Interface mutations in a nanobody against an EfeO-type cupredoxin-like protein

A phenylalanine on a loop of the target lay at the centre of the site, ringed by side chains from all three CDRs of the starting nanobody. The target was an EfeO-type cupredoxin-like domain-containing protein from Alteromonadales. All structures and binding effects described here were predicted by computation, and none was measured.

Target sequence: MSRNRLALALCLACAPAIALETRSIVLKNHLFSPQSIVVPARQKIRLVIENQDPAAEEFDSFDLNREKVLFPGRKSVIYIGPLEPGEYSFFGEFSPNTARGVVIAREELHAP

Starting nanobody: QVQLVESGGGLVQAGDSLRLSCAASGRPSDNAIEGWFRQALGKEREFVAVINRRGDRTYYTDSVKGRFTISRDNAKNTVYLQMNSLKPEDTAVYYCARRDRPSGEHPGHPGAYDYWGQGTQVTVSS

Residues were numbered sequentially along each chain, without an antibody numbering scheme. The central phenylalanine, target F62, touched binder I33 in CDR1, V50, N52 and Y59 in CDR2, and P107 in CDR3. Nearby, the target's acidic D60 and D63 paired with binder R57 and R99, respectively, while CDR3 ran along the target strand carrying E87, Y88, S89 and F91. Each new design was made from and compared with the best so far, called the working design.

The first design changed R to T at position 57 of the binder. The arginine had formed a salt bridge with target D60 and hydrogen bonds to the backbone of S61 and R66. The mutation was predicted to weaken binding. Threonine only rested against target F62, and was probably too short, besides being uncharged, to replace those polar contacts.

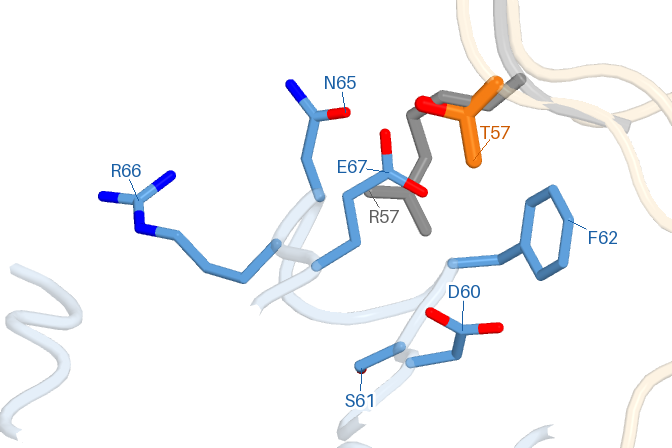
R to T at position 57, with the old side chain in gray, the new one in orange and target residues including D60, S61, F62 and R66 in blue. The close-ups each come from a single predicted structure, whose polar contacts are dashed; the discussion ignores those that don't recur across predictions.

The next design combined P to K at position 102 with H to N at position 106, both in CDR3. The proline had lain against target D63 and Y88, and the histidine against F91 and R100. Computed binding went down sharply. The nanobody could no longer be placed reliably on the target. Loss of the proline's rigidity or of the histidine's flat ring may have been responsible, but the effects could not be separated.

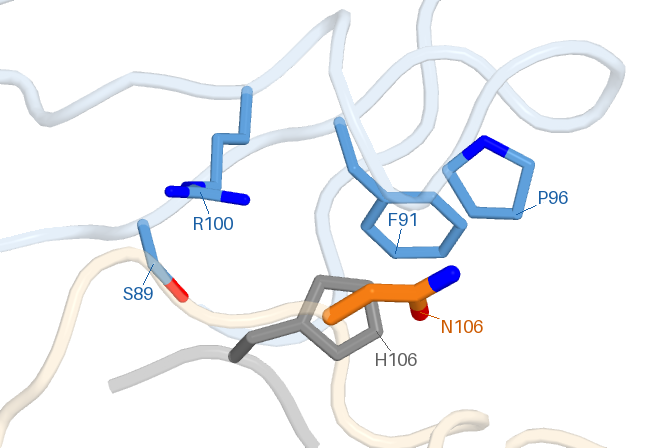
H to N at position 106, with target S89, F91, P96 and R100.

Y to F at position 59 was then paired with G to A at position 104. The tyrosine had contacted target F62, F91, E93 and P96, and the glycine backbone had hydrogen-bonded to D63 and the backbone of E87. Predicted affinity increased, and both mutations entered the working design. F59 kept the same neighbours, while A104 packed against target E87 in place of the glycine's hydrogen bonds. The adjacent binder S103 gained backbone hydrogen bonds with target E87 and S89. Better pairing of CDR3 with the strand could explain the gain, as could a less polar ring in largely hydrophobic surroundings, and neither mutation was tested alone.

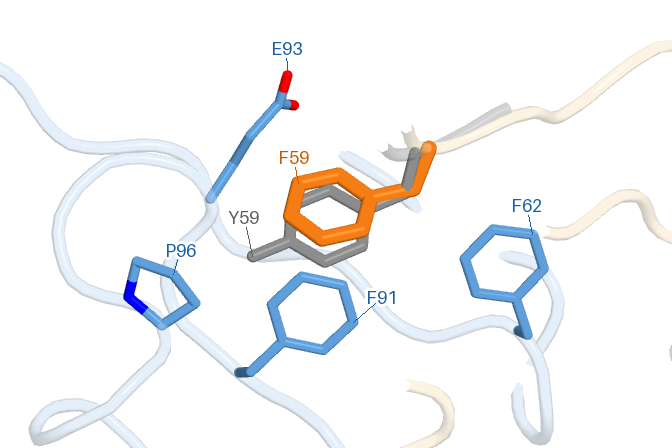
Y to F at position 59, among target F62, F91, E93 and P96.

Another design carried R to I at position 99 and P to K at position 102. Both original residues had engaged target D63, the arginine by a salt bridge and the proline by packing that extended to Y88. The result was a large predicted loss, with no dependable bound arrangement. Isoleucine cannot form a salt bridge, and lysine may have loosened the loop. Both designs containing K102 had thus fared badly, though each included a second mutation.

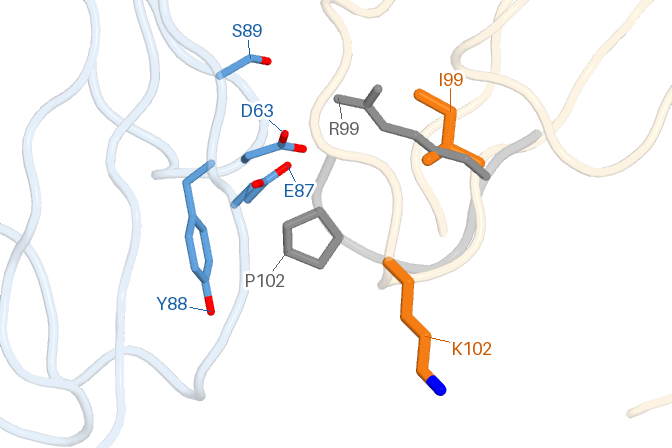
R to I at position 99 and P to K at position 102, laid onto the working design's pose beside target D63, E87, Y88 and S89.

S to L at position 103 altered a residue whose backbone hydrogen-bonded to target D63, E87 and S89. It was predicted to diminish binding greatly, and the position of the nanobody became uncertain. Although the serine's bonds came from its main chain, a bulky side chain may have kept that main chain from lying close to the strand.

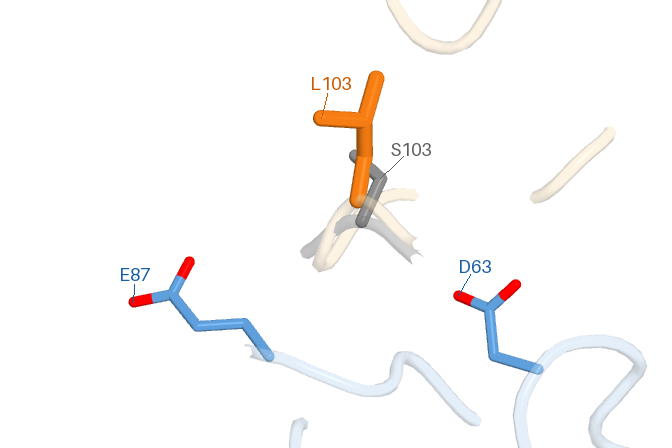
S to L at position 103, superimposed on the working design's pose near target D63 and E87.

In CDR2, V to A at position 50 shortened a side chain that touched target F62. Predicted affinity decreased steeply. Alanine still contacted F62, but presumably left unfilled space beside the ring.

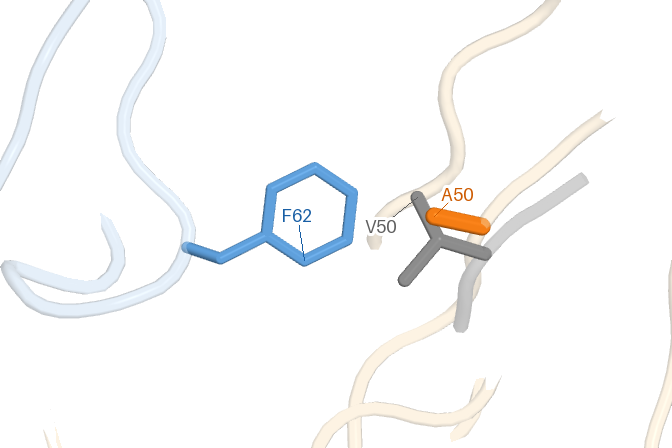
V to A at position 50, next to target F62.

R to K at position 57 was tested together with R to H at position 99. In the working design, R57 formed salt bridges with target D60 and E67 and bonded to the backbone of S61 and R66, while R99 paired with D63. Computed binding went down. K57 kept its salt bridges and touched F62 but lost the backbone bonds, and H99 made only a hydrogen bond to D63. Either change could have mattered, since lysine lacks arginine's broad array of hydrogen-bond donors and histidine is mostly uncharged at neutral pH.

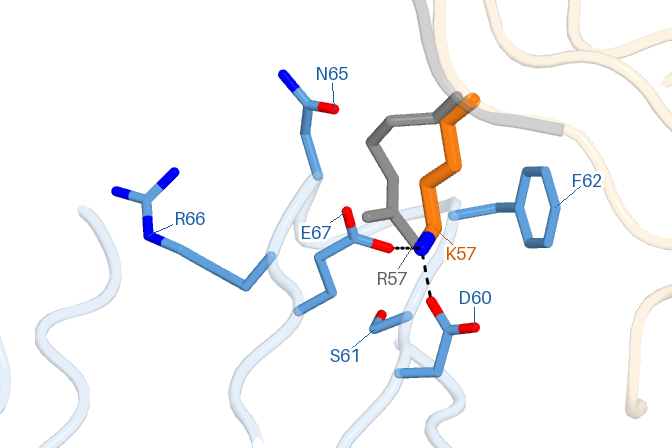
R to K at position 57, with target D60, S61, F62, R66 and E67.

V to F at position 50 placed a larger residue where valine had met target F62. This was predicted to weaken binding severely. The new ring reached target F91 as well as F62, but it probably crowded the packing there. Together with the alanine result, this suggested that the space closely matched the size of valine.

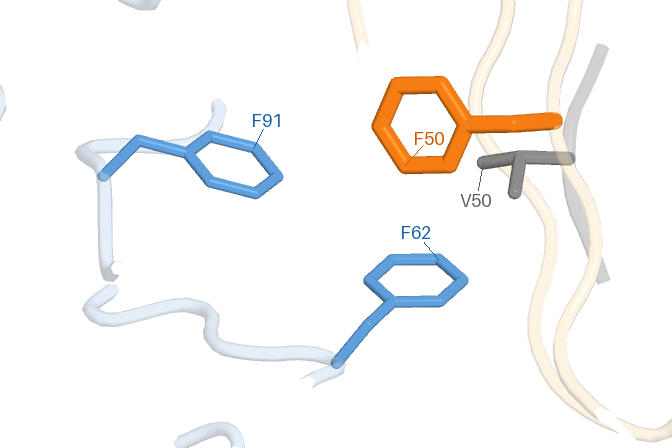
V to F at position 50, with target F62 and F91.

P to N at position 102 put a polar residue in place of the ring that lay against target D63 and Y88. A predicted loss followed. Asparagine touched the same residues, so the contacts alone did not explain it. Proline restricts its own backbone and may have held CDR3 in a suitable shape.

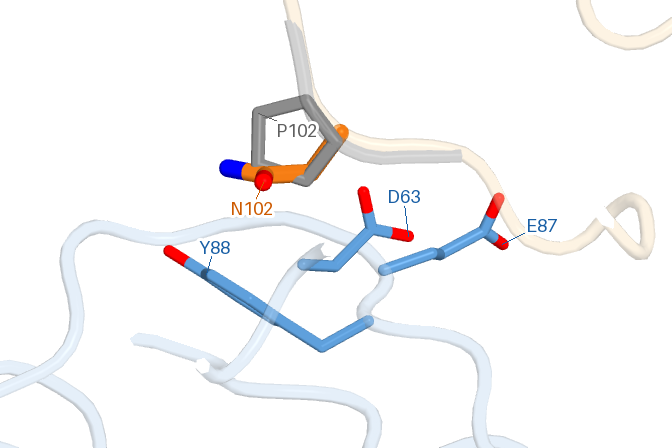
P to N at position 102, near target D63, E87 and Y88.

P to L at position 102 presented a hydrophobic side chain to the same D63 and Y88 surface. Predicted affinity decreased. Leucine kept those contacts and added target G86, but binder S103 lost its backbone pairing with E87 and binder R57 lost its salt bridge with D60. These changes implied a shifted fit, again consistent with a need for proline's shape.

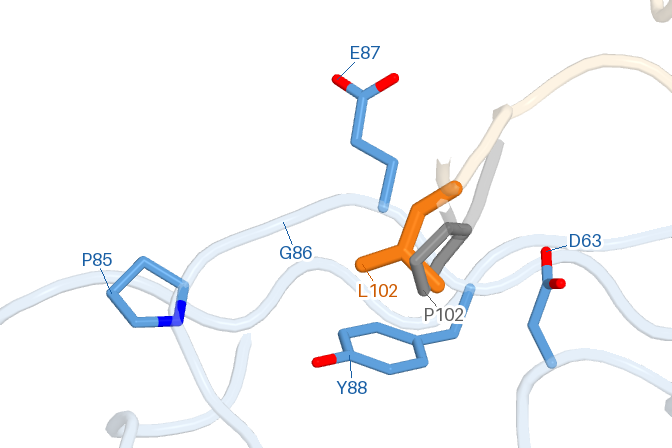
P to L at position 102, with target D63, P85, G86, E87 and Y88.

In CDR1, A to S at position 32 changed a residue that had no persistent contact with the target. Computed binding went up, and the mutation was carried forward. Serine had no persistent contact either, so the interface offered no explanation, although an indirect effect on CDR1 was possible.

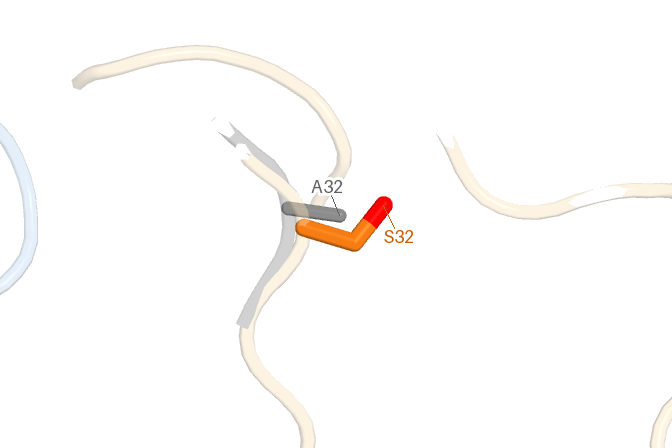
A to S at position 32, with no target residue close enough to be drawn.

The following design joined T to F at position 58 with P to N at position 102. The threonine had only grazed target F62, whereas the proline had sat against D63 and Y88. The pair was predicted to diminish binding. F58 stayed marginal to the interface, and N102 kept the proline's neighbours. Since N102 had been unfavorable alone, it was the likelier cause.

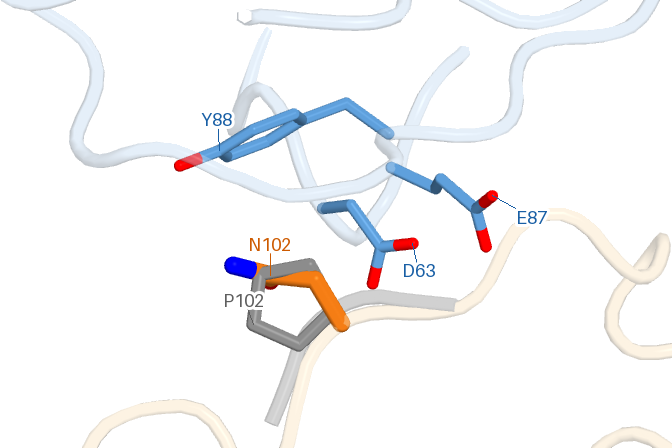
P to N at position 102 in the paired design, beside target D63, E87 and Y88.

P to M at position 107 replaced a CDR3 proline lodged against target F62 and F91. Predicted affinity fell. Methionine still touched both rings, but the backbone of binder E105 lost its hydrogen bond to target S89. This proline, too, may have helped to set the path of the loop.

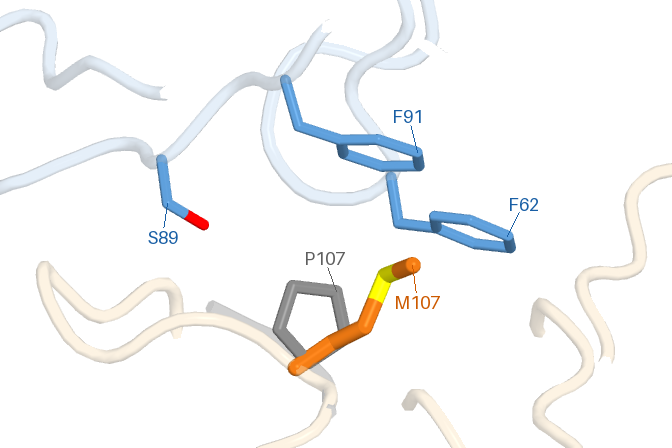
P to M at position 107, with target F62, S89 and F91.

I to Y at position 33 was combined with I to M at position 51. I33 had packed directly against target F62, which I51 only brushed. Computed binding dropped a long way, and no reliable complex emerged. Tyrosine may have been too large for the space beside F62, though an effect of M51 on the nanobody's own packing could not be excluded.

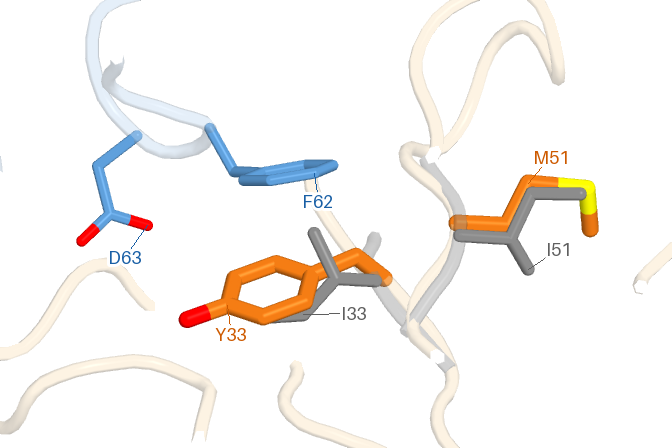
I to Y at position 33 and I to M at position 51, laid onto the working design's pose with target F62 and D63.

I to R at position 33 exchanged the same hydrophobic contact with target F62 for a long, charged side chain. The predicted loss was large, and the binding mode was left unresolved. Despite the nearby acidic D63 of the target, this position appeared to prefer a compact nonpolar residue, which would also fit the tyrosine result.

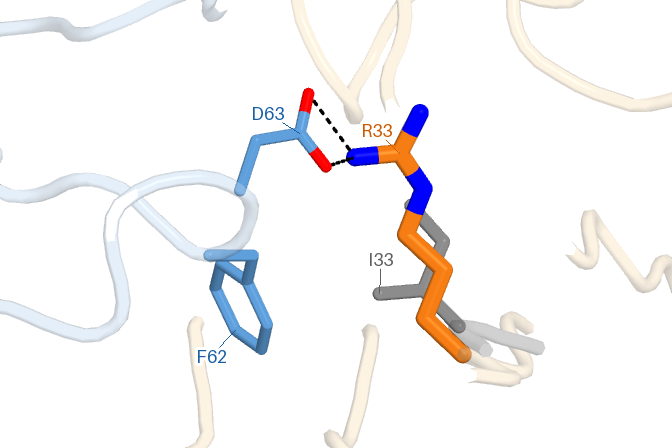
I to R at position 33, superimposed on the working design's pose near target F62 and D63.

H to Y at position 106 enlarged the ring that lay against target F91 and R100. The mutation was predicted to boost binding and was retained. Tyrosine kept both contacts and also reached target P96, so it probably covered this patch more fully.

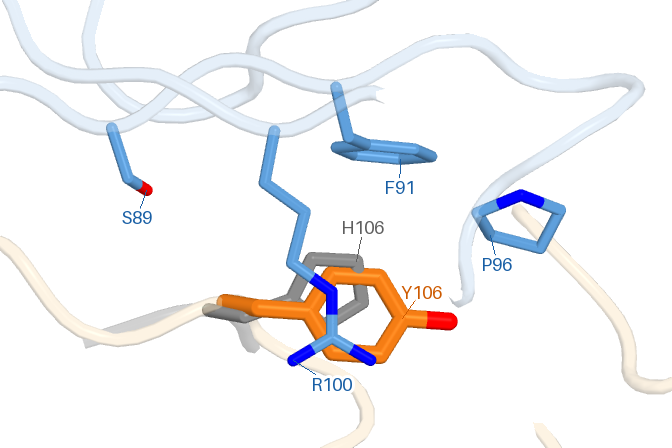
H to Y at position 106, with target S89, F91, P96 and R100.

The best design overall carried A to S at position 32, Y to F at position 59, G to A at position 104 and H to Y at position 106. Its computed binding was far stronger than that of the starting nanobody, and its interface was modelled with confidence.

Final nanobody: QVQLVESGGGLVQAGDSLRLSCAASGRPSDNSIEGWFRQALGKEREFVAVINRRGDRTFYTDSVKGRFTISRDNAKNTVYLQMNSLKPEDTAVYYCARRDRPSAEYPGHPGAYDYWGQGTQVTVSS

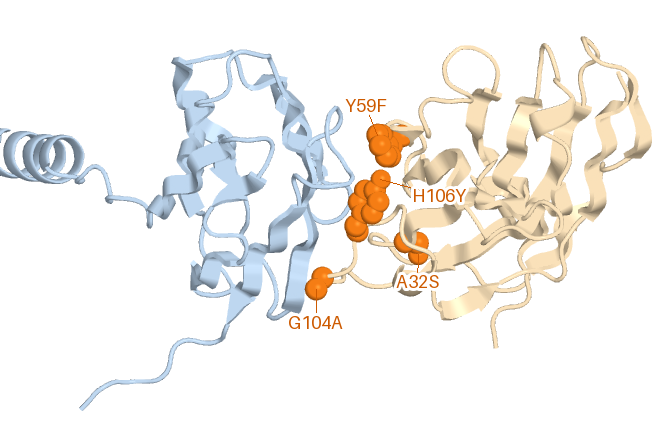
The final complex, with the target in pale blue, the binder in pale orange and the side chains that differ from the start as orange spheres.

Overall, the predictions favored a binder that enclosed target F62 with I33, V50, N52 and F59, keeping medium-sized, branched hydrophobic side chains at positions 33 and 50. Aromatic rings at binder positions 59 and 106 suited the patch around target F91 and P96. The acidic residues were best met by arginines, with binder R99 at target D63 and binder R57 near D60 and E67, pairing with E67 in the final model. Along the target strand from E87 to S89, the predictions favored backbone hydrogen bonds from binder S103 and E105, with small residues at positions 103 and 104 and prolines at 102 and 107. They argued against shrinking or enlarging V50, adding bulk or charge at position 33, adding bulk at position 103, and replacing the interface arginines or prolines.